# Editing a minibinder against a TIGR04338 family metallohydrolase

The target was a TIGR04338 family metallohydrolase.

Target sequence: MTARDTQRGRVYAAEQFVRTMFDRAAQHSSRAIDLFGTQLTLPPEAKFGSVESVQRYVDDVLARVGAAPVTVRARRGAAAAHYENVAGAAVIAVPEGSGTWALRELVVLHELAHHLCPDGPAHGPGFVSTYCELCATVMGPEVGLVLRMVYAKEGVG

Starting binder: QSLYSLKEALESFMNTAHQFLEDSDDPDNITEEDKRDLVRIAIKTIVGYAIFLNGSSDSEEEAEKLKEAFEDLLKEEFGVSDDIIKEVWKELS

This is the structural model for those sequences.
């Protein structure tokens, strides 16, 4: 098989479901859910007010998992977060100064999972496993479980 | 409350849709595969918002409003055909 990113759309759909559940949990007095017959309580998700706070968070996570550093910078004219590694310079670019949609823990950890899994398709099985493990480590085992359940439902390998 | 939930769901979808499309090699050229993935993302937005509604008649009405709004958005903003929408709904049912 070539290193094509064949499950990218299904990964995005699965993660949208998870982010939507977290958004709904933040709006309700209870964070308890019934997900496909499993009773779970979603922990709160961190939100970030600035590029600097994202950088501090990234530094703490990378130190905890013993990984190489990543520079967080502002991204002009876009709403999306982005990971890139050019000539060994690893960067997470996040939107600045407007809506906070991308300045949230689940989005930042998604970009960090790219840093921790640089080989293979960008959203392949290695990325998926890395992101689930990272979320379980940083946010709690319930988040890792939710991600694995939703990925499985979407047919994500 | 349902109008508030609809607005949030639409905004959440649009942000994810833009991120998904920007992640491609040619974001100005939305492929048929991209359109199927956008429908998947929309359906998961609807299901995610519905998970806290638990089977009331109000929840069914709210889910129907979300579905109509997303179908209109997919067609108007991304050129997604009714056939693709129906195909993906069947796949995920």
């Amino acid at each position: 098989m070539t290193a094509r990113d064949t499950q990218r759309g299904r990964v995005y759909a699965a993660e949208q479901f998870v982010r939507t559940m977290f958004d709904r949990a933040a709006q309700h007095s209870s964070r308890a859910i019934d997900l496909f017959g499993t009773q779970l309580t979603l922990p709160p998700e961190a939100k970030f007010g600035s590029v600097e706070s994202v950088q501090r968070y990234v530094d703490d996570v990378l130190a905890r998992v013993g990984a190489a550093p990543v520079t967080v910078r502002a991204r002009r004219g876009a709403a999306a977060a982005h990971y890139e590694n050019v000539a060994g310079a690893a960067v997470i670019a996040v939107p600045e100064g407007s809506g906070t949609w991308a300045l949230r823990e689940l989005v930042v950890l998604h970009e960090l999972a790219h840093h921790l899994c640089p080989d293979g398709p960008a959203h392949g099985p290695g990325f998926v496993s890395t992101y689930c493990e990272l979320c379980a480590t940083v946010m709690g085992p319930e988040v890792g479980l939710v991600l694995r359940m939703v990925y499985a439902k979407e047919g994500v390998g | 409350q349902s109008l508030y939930s609809l607005k949030e769901a639409l905004e959440s979808f649009m942000n994810t849709a833009h991120q998904f499309l920007e992640d491609s090699d040619d974001p100005d050229n939305i492929t048929e595969e991209d359109k199927r993935d956008l429908v998947r993302i929309a359906i998961k937005t609807i299901v995610g918002y519905a998970i806290f509604l638990n089977g009331s008649s109000d929840s069914e009405e709210e889910a129907e409003k979300l579905k109509e709004a997303f179908e209109d958005l997919l067609k108007e903003e991304f050129g997604v055909s009714d056939d693709i929408i129906k195909e993906v709904w069947k796949e995920l049912s």

All structures and changes in binding described here were predicted, not measured.

## Q to R at position 19, E to L at position 91

The predicted verdict on this variant was an equivalent binder, so the starting design remained the reference. Binder Q19 had rested against target Y12, A80 and W101. The new arginine formed a salt bridge with target E111 but lay near the like-charged target R19, effects that may have cancelled. Binder L91 gave up a salt bridge with target R10.

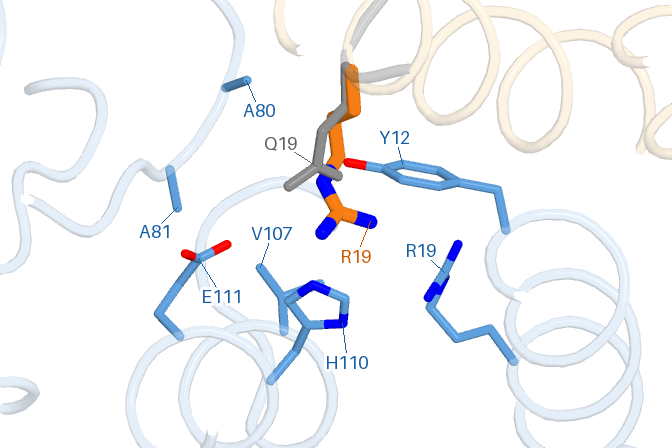
Q to R at position 19 near target Y12, R19 and E111, with the old side chain gray, the new one orange and target residues blue. Only one of the repeated predictions is pictured each time, with dashes for its possible hydrogen bonds; only those that persist from model to model count as bonds in the text.

## E to V at position 22, E to L at position 91

The predicted outcome of these edits was a wash, and neither was kept. Binder V22 traded a salt bridge with target R75 for packing against target H82, while binder L91 again released target R10. Neither charge pair appeared essential.

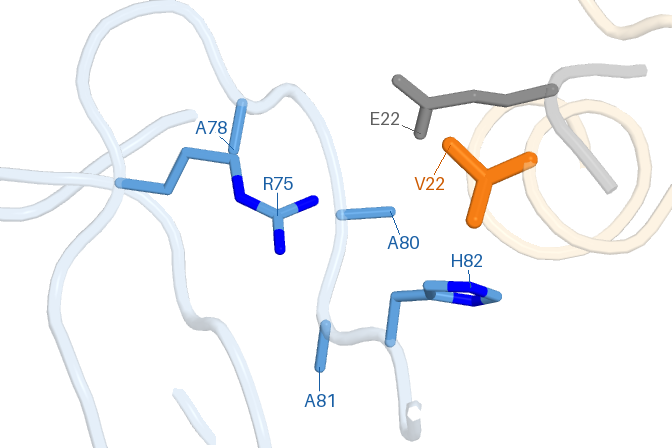
E to V at position 22 near target R75 and H82.

## D to P at position 58

As a result of this edit, predicted affinity rose, and the variant became the reference. Neither residue at this loop position touched the target steadily. Elsewhere, binder H18 met target A79 and binder D23 hydrogen-bonded to target H82, while binder N15 left target W101. Proline restricts the backbone and may have steadied the loop, but the contacts gave no direct explanation.

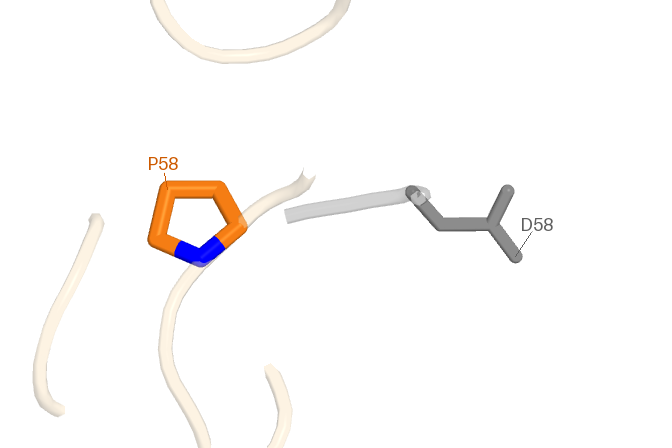
D to P at position 58, with the old binder laid onto the new pose and no target residue close enough to draw.

## S to L at position 12, D to S at position 37

This variant was predicted to be an equivalent binder and was set aside. Binder L12 replaced a hydrogen bond to target Q16 with packing against target Q16, R19 and T20, possibly an even trade. The smaller binder S37 only grazed target G9, where aspartate had packed.

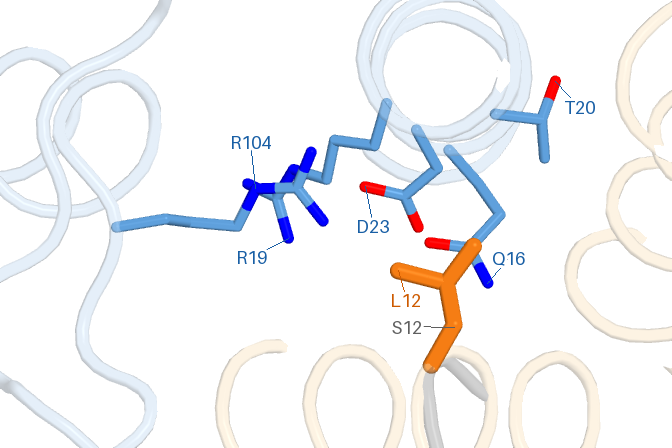
S to L at position 12 near target Q16, R19 and T20.

## S to N at position 5

Against the reference, the computed outcome was a wash, and serine stayed. Both small polar residues merely brushed target R24 from a binder loop.

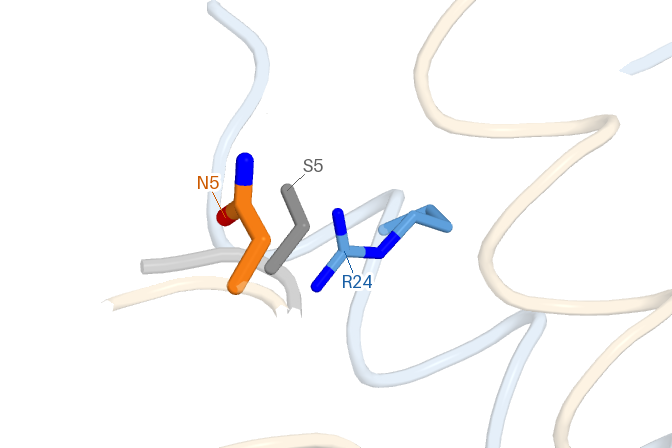
S to N at position 5 near target R24.

## K to Y at position 44

With this edit, predicted affinity fell, and the variant was dropped. Binder K44 had packed against target A13 and formed a salt bridge with target E154. Tyrosine hydrogen-bonded to E154 instead and also reached target F17. Its rigid ring may have been too bulky here, since contacts along the binder's first helix shifted too.

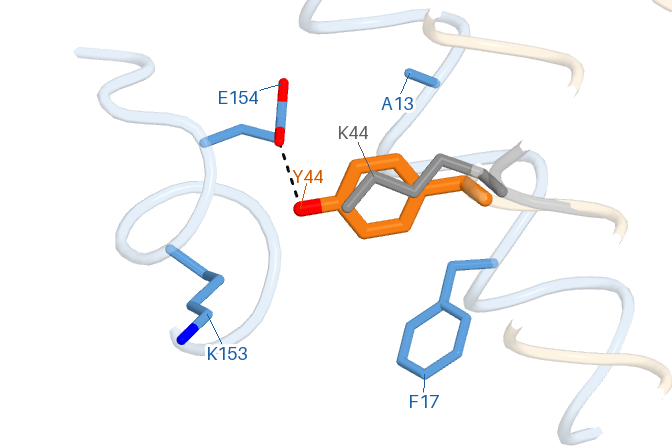
K to Y at position 44 near target A13, F17 and E154.

## F to Q at position 20, L to Q at position 53

The predicted verdict was a greatly impaired binder, and both edits were discarded. Binder F20 had lain against target R8, G9 and Y12; glutamine kept R8 and Y12 but lost G9. Binder position 53 barely met the target before or after. Losing a flat ring over glycine's exposed backbone was a plausible cause, though the edits were not tested separately.

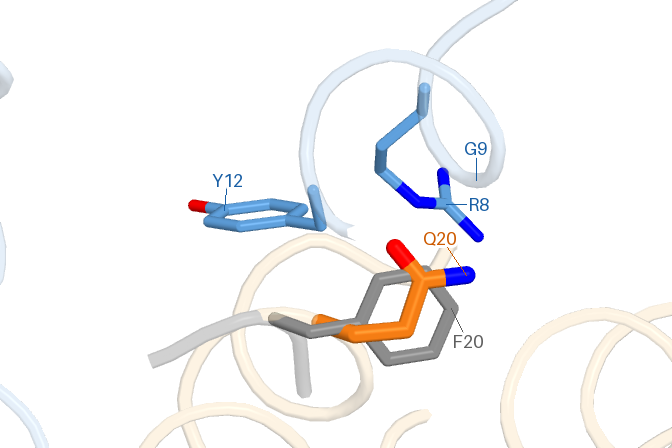
F to Q at position 20 near target R8, G9 and Y12.

## N to Q at position 15

The modelled outcome was a wash, leaving the reference unchanged. Binder N15 had skimmed target A80, and the longer glutamine only skimmed target R104.

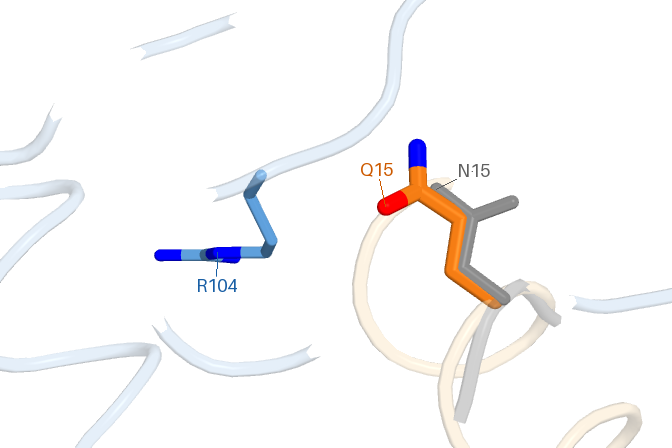
N to Q at position 15 near target R104.

## H to Y at position 18, E to N at position 22

As a result of these edits, predicted affinity dropped sharply, and neither was kept. Binder H18 had packed against target A79, with binder E22 lightly touching target A79, A80 and H82. The variant could not be placed reliably on the target, so contacts could not explain the loss.

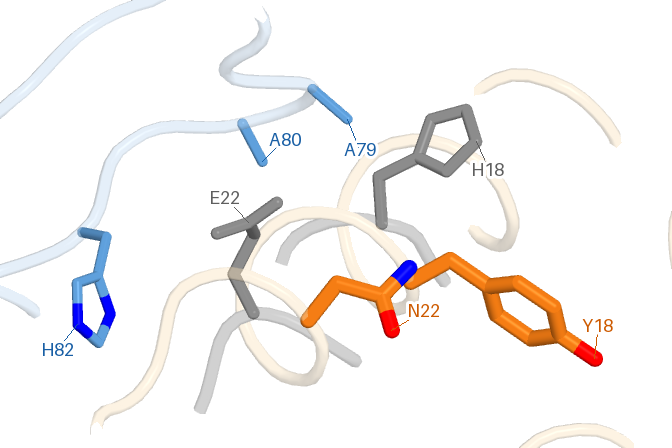
H to Y at position 18 and E to N at position 22, laid onto the reference's pose near target A79, A80 and H82.

## K to A at position 44, F to P at position 52

This variant was predicted to be an improved binder and became the reference. Binder A44 gave up the salt bridge to target E154 and nestled against target A13 and F17, a nonpolar patch that may suit a methyl group. Binder F52 had packed against target F17, M21 and R24. Proline instead met target D34 through packing and a backbone-to-backbone hydrogen bond, suggesting that the loop had settled along the target's strand. Neither edit could be credited alone.

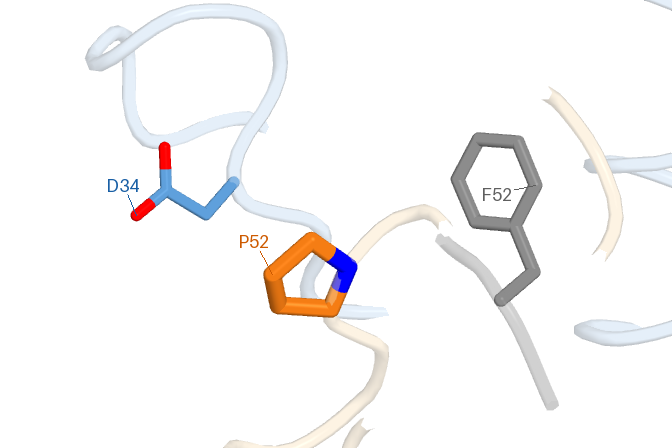
F to P at position 52 near target D34, with the old binder laid onto the new pose.

## T to A at position 16, D to N at position 37

The predicted outcome was a wash, and the reference stood. Binder A16 lost threonine's hydrogen bonds to target Q16 and R19 but still packed against that Q16. Binder N37 covered target G9 as aspartate had. The hydroxyl and the charge both seemed dispensable.

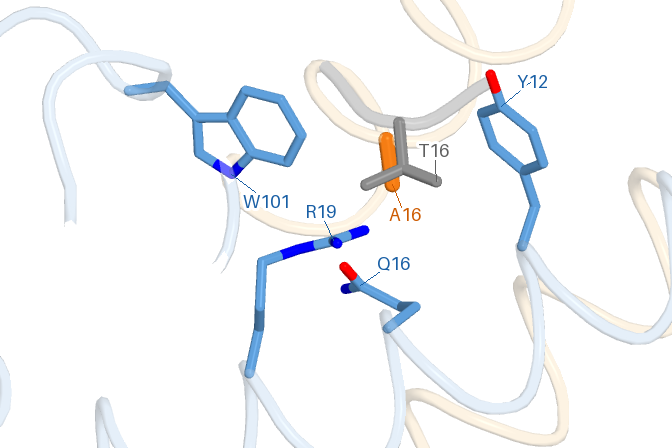
T to A at position 16 near target Q16 and R19.

## G to L at position 48

This edit greatly reduced predicted affinity and was not carried forward. Binder L48 kept glycine's backbone hydrogen bond to target R24 and added packing against target F17, T20 and M21. However, binder V47 lost target F17, binder Y49 lost its bond to target R24, and binder I51 lost target M21. Leucine probably wedged the surfaces apart.

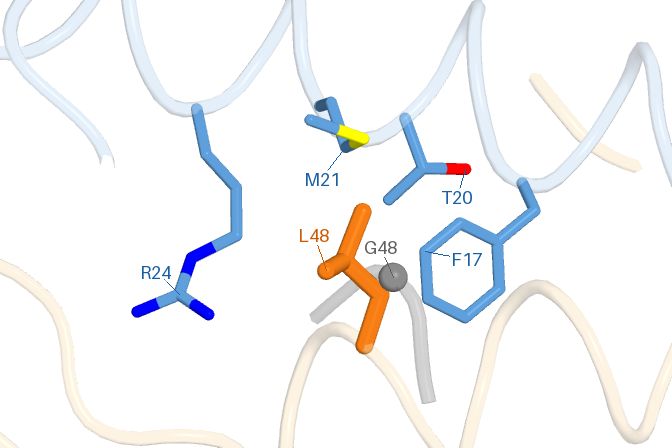
G to L at position 48 near target F17, T20, M21 and R24.

## M to R at position 14, F to Y at position 20

The computed verdict was an equivalent binder, and the edits were left behind. Binder position 14 made no lasting target contact either way. Binder Y20 reproduced phenylalanine's contacts with target R8, G9 and Y12, consistent with the ring being what mattered.

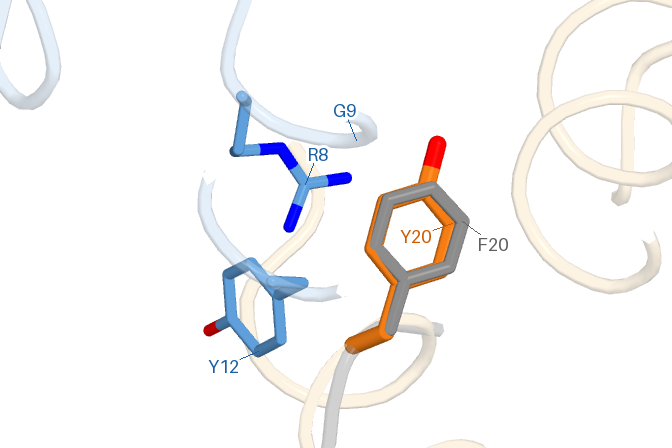
F to Y at position 20 near target R8, G9 and Y12.

## S to G at position 2, A to L at position 50

Compared with the reference, the predicted outcome was a wash, and neither edit was adopted. Binder G2 brushed target Q27 and H28, where serine had made no steady contact. Binder L50, like alanine, only grazed target R24.

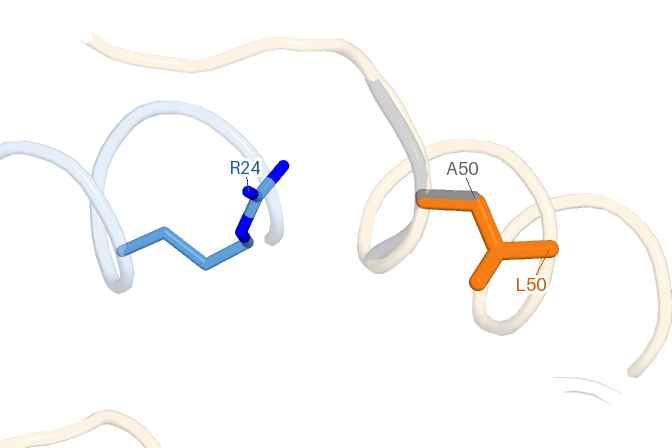
A to L at position 50 near target R24.

## F to Y at position 20, G to A at position 48

With these edits, predicted affinity was neither gained nor lost, and the reference was retained. Binder Y20 again preserved the ring's contacts. Binder A48 kept the backbone bond to target R24 and touched target F17, T20 and M21 without displacing its neighbors' contacts. There was apparently room for a methyl group, though not for leucine.

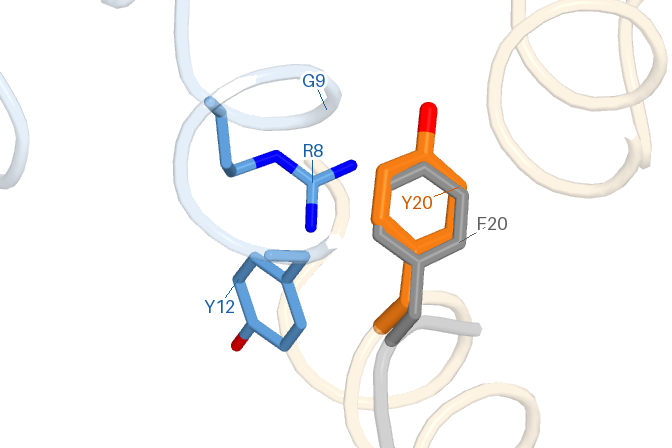
F to Y at position 20 near target R8, G9 and Y12.

## The final design and what the predictions favored

The best design carried D to P at position 58, K to A at position 44 and F to P at position 52. It was predicted to bind better than the start, with a confidently modelled interface.

Final binder: QSLYSLKEALESFMNTAHQFLEDSDDPDNITEEDKRDLVRIAIATIVGYAIPLNGSSPSEEEAEKLKEAFEDLLKEEFGVSDDIIKEVWKELS

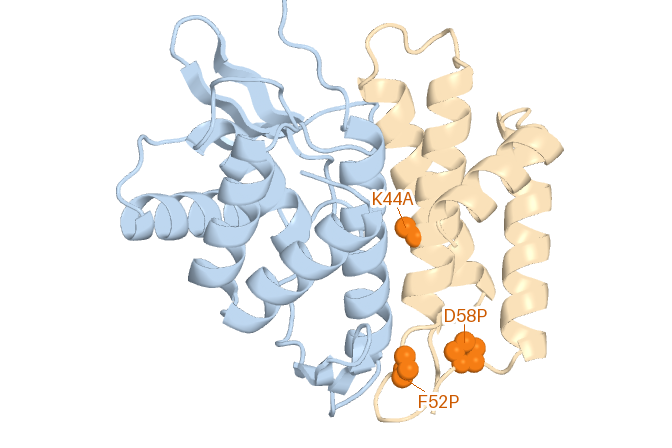
The final complex, with the target pale blue, the binder pale orange and side chains that differ from the start as orange spheres.

The predictions favored an aromatic ring, F or Y, at binder position 20 against target R8, G9 and Y12. Nonpolar binder I41, A44, V47 and I51 covered the target helix from Y12 to M21, with G or A fitting at binder position 48. Binder G48, Y49 and I51 held target R24 through backbone hydrogen bonds, while binder P52 and N54 paired with the backbone of target D34 and A32. Proline was also favored at binder position 58, away from the interface.

Individual salt bridges and edits at the rim appeared to count for little. The predictions argued against tyrosine at binder position 44, leucine at 48, glutamines at 20 and 53 together, and tyrosine at 18 combined with asparagine at 22.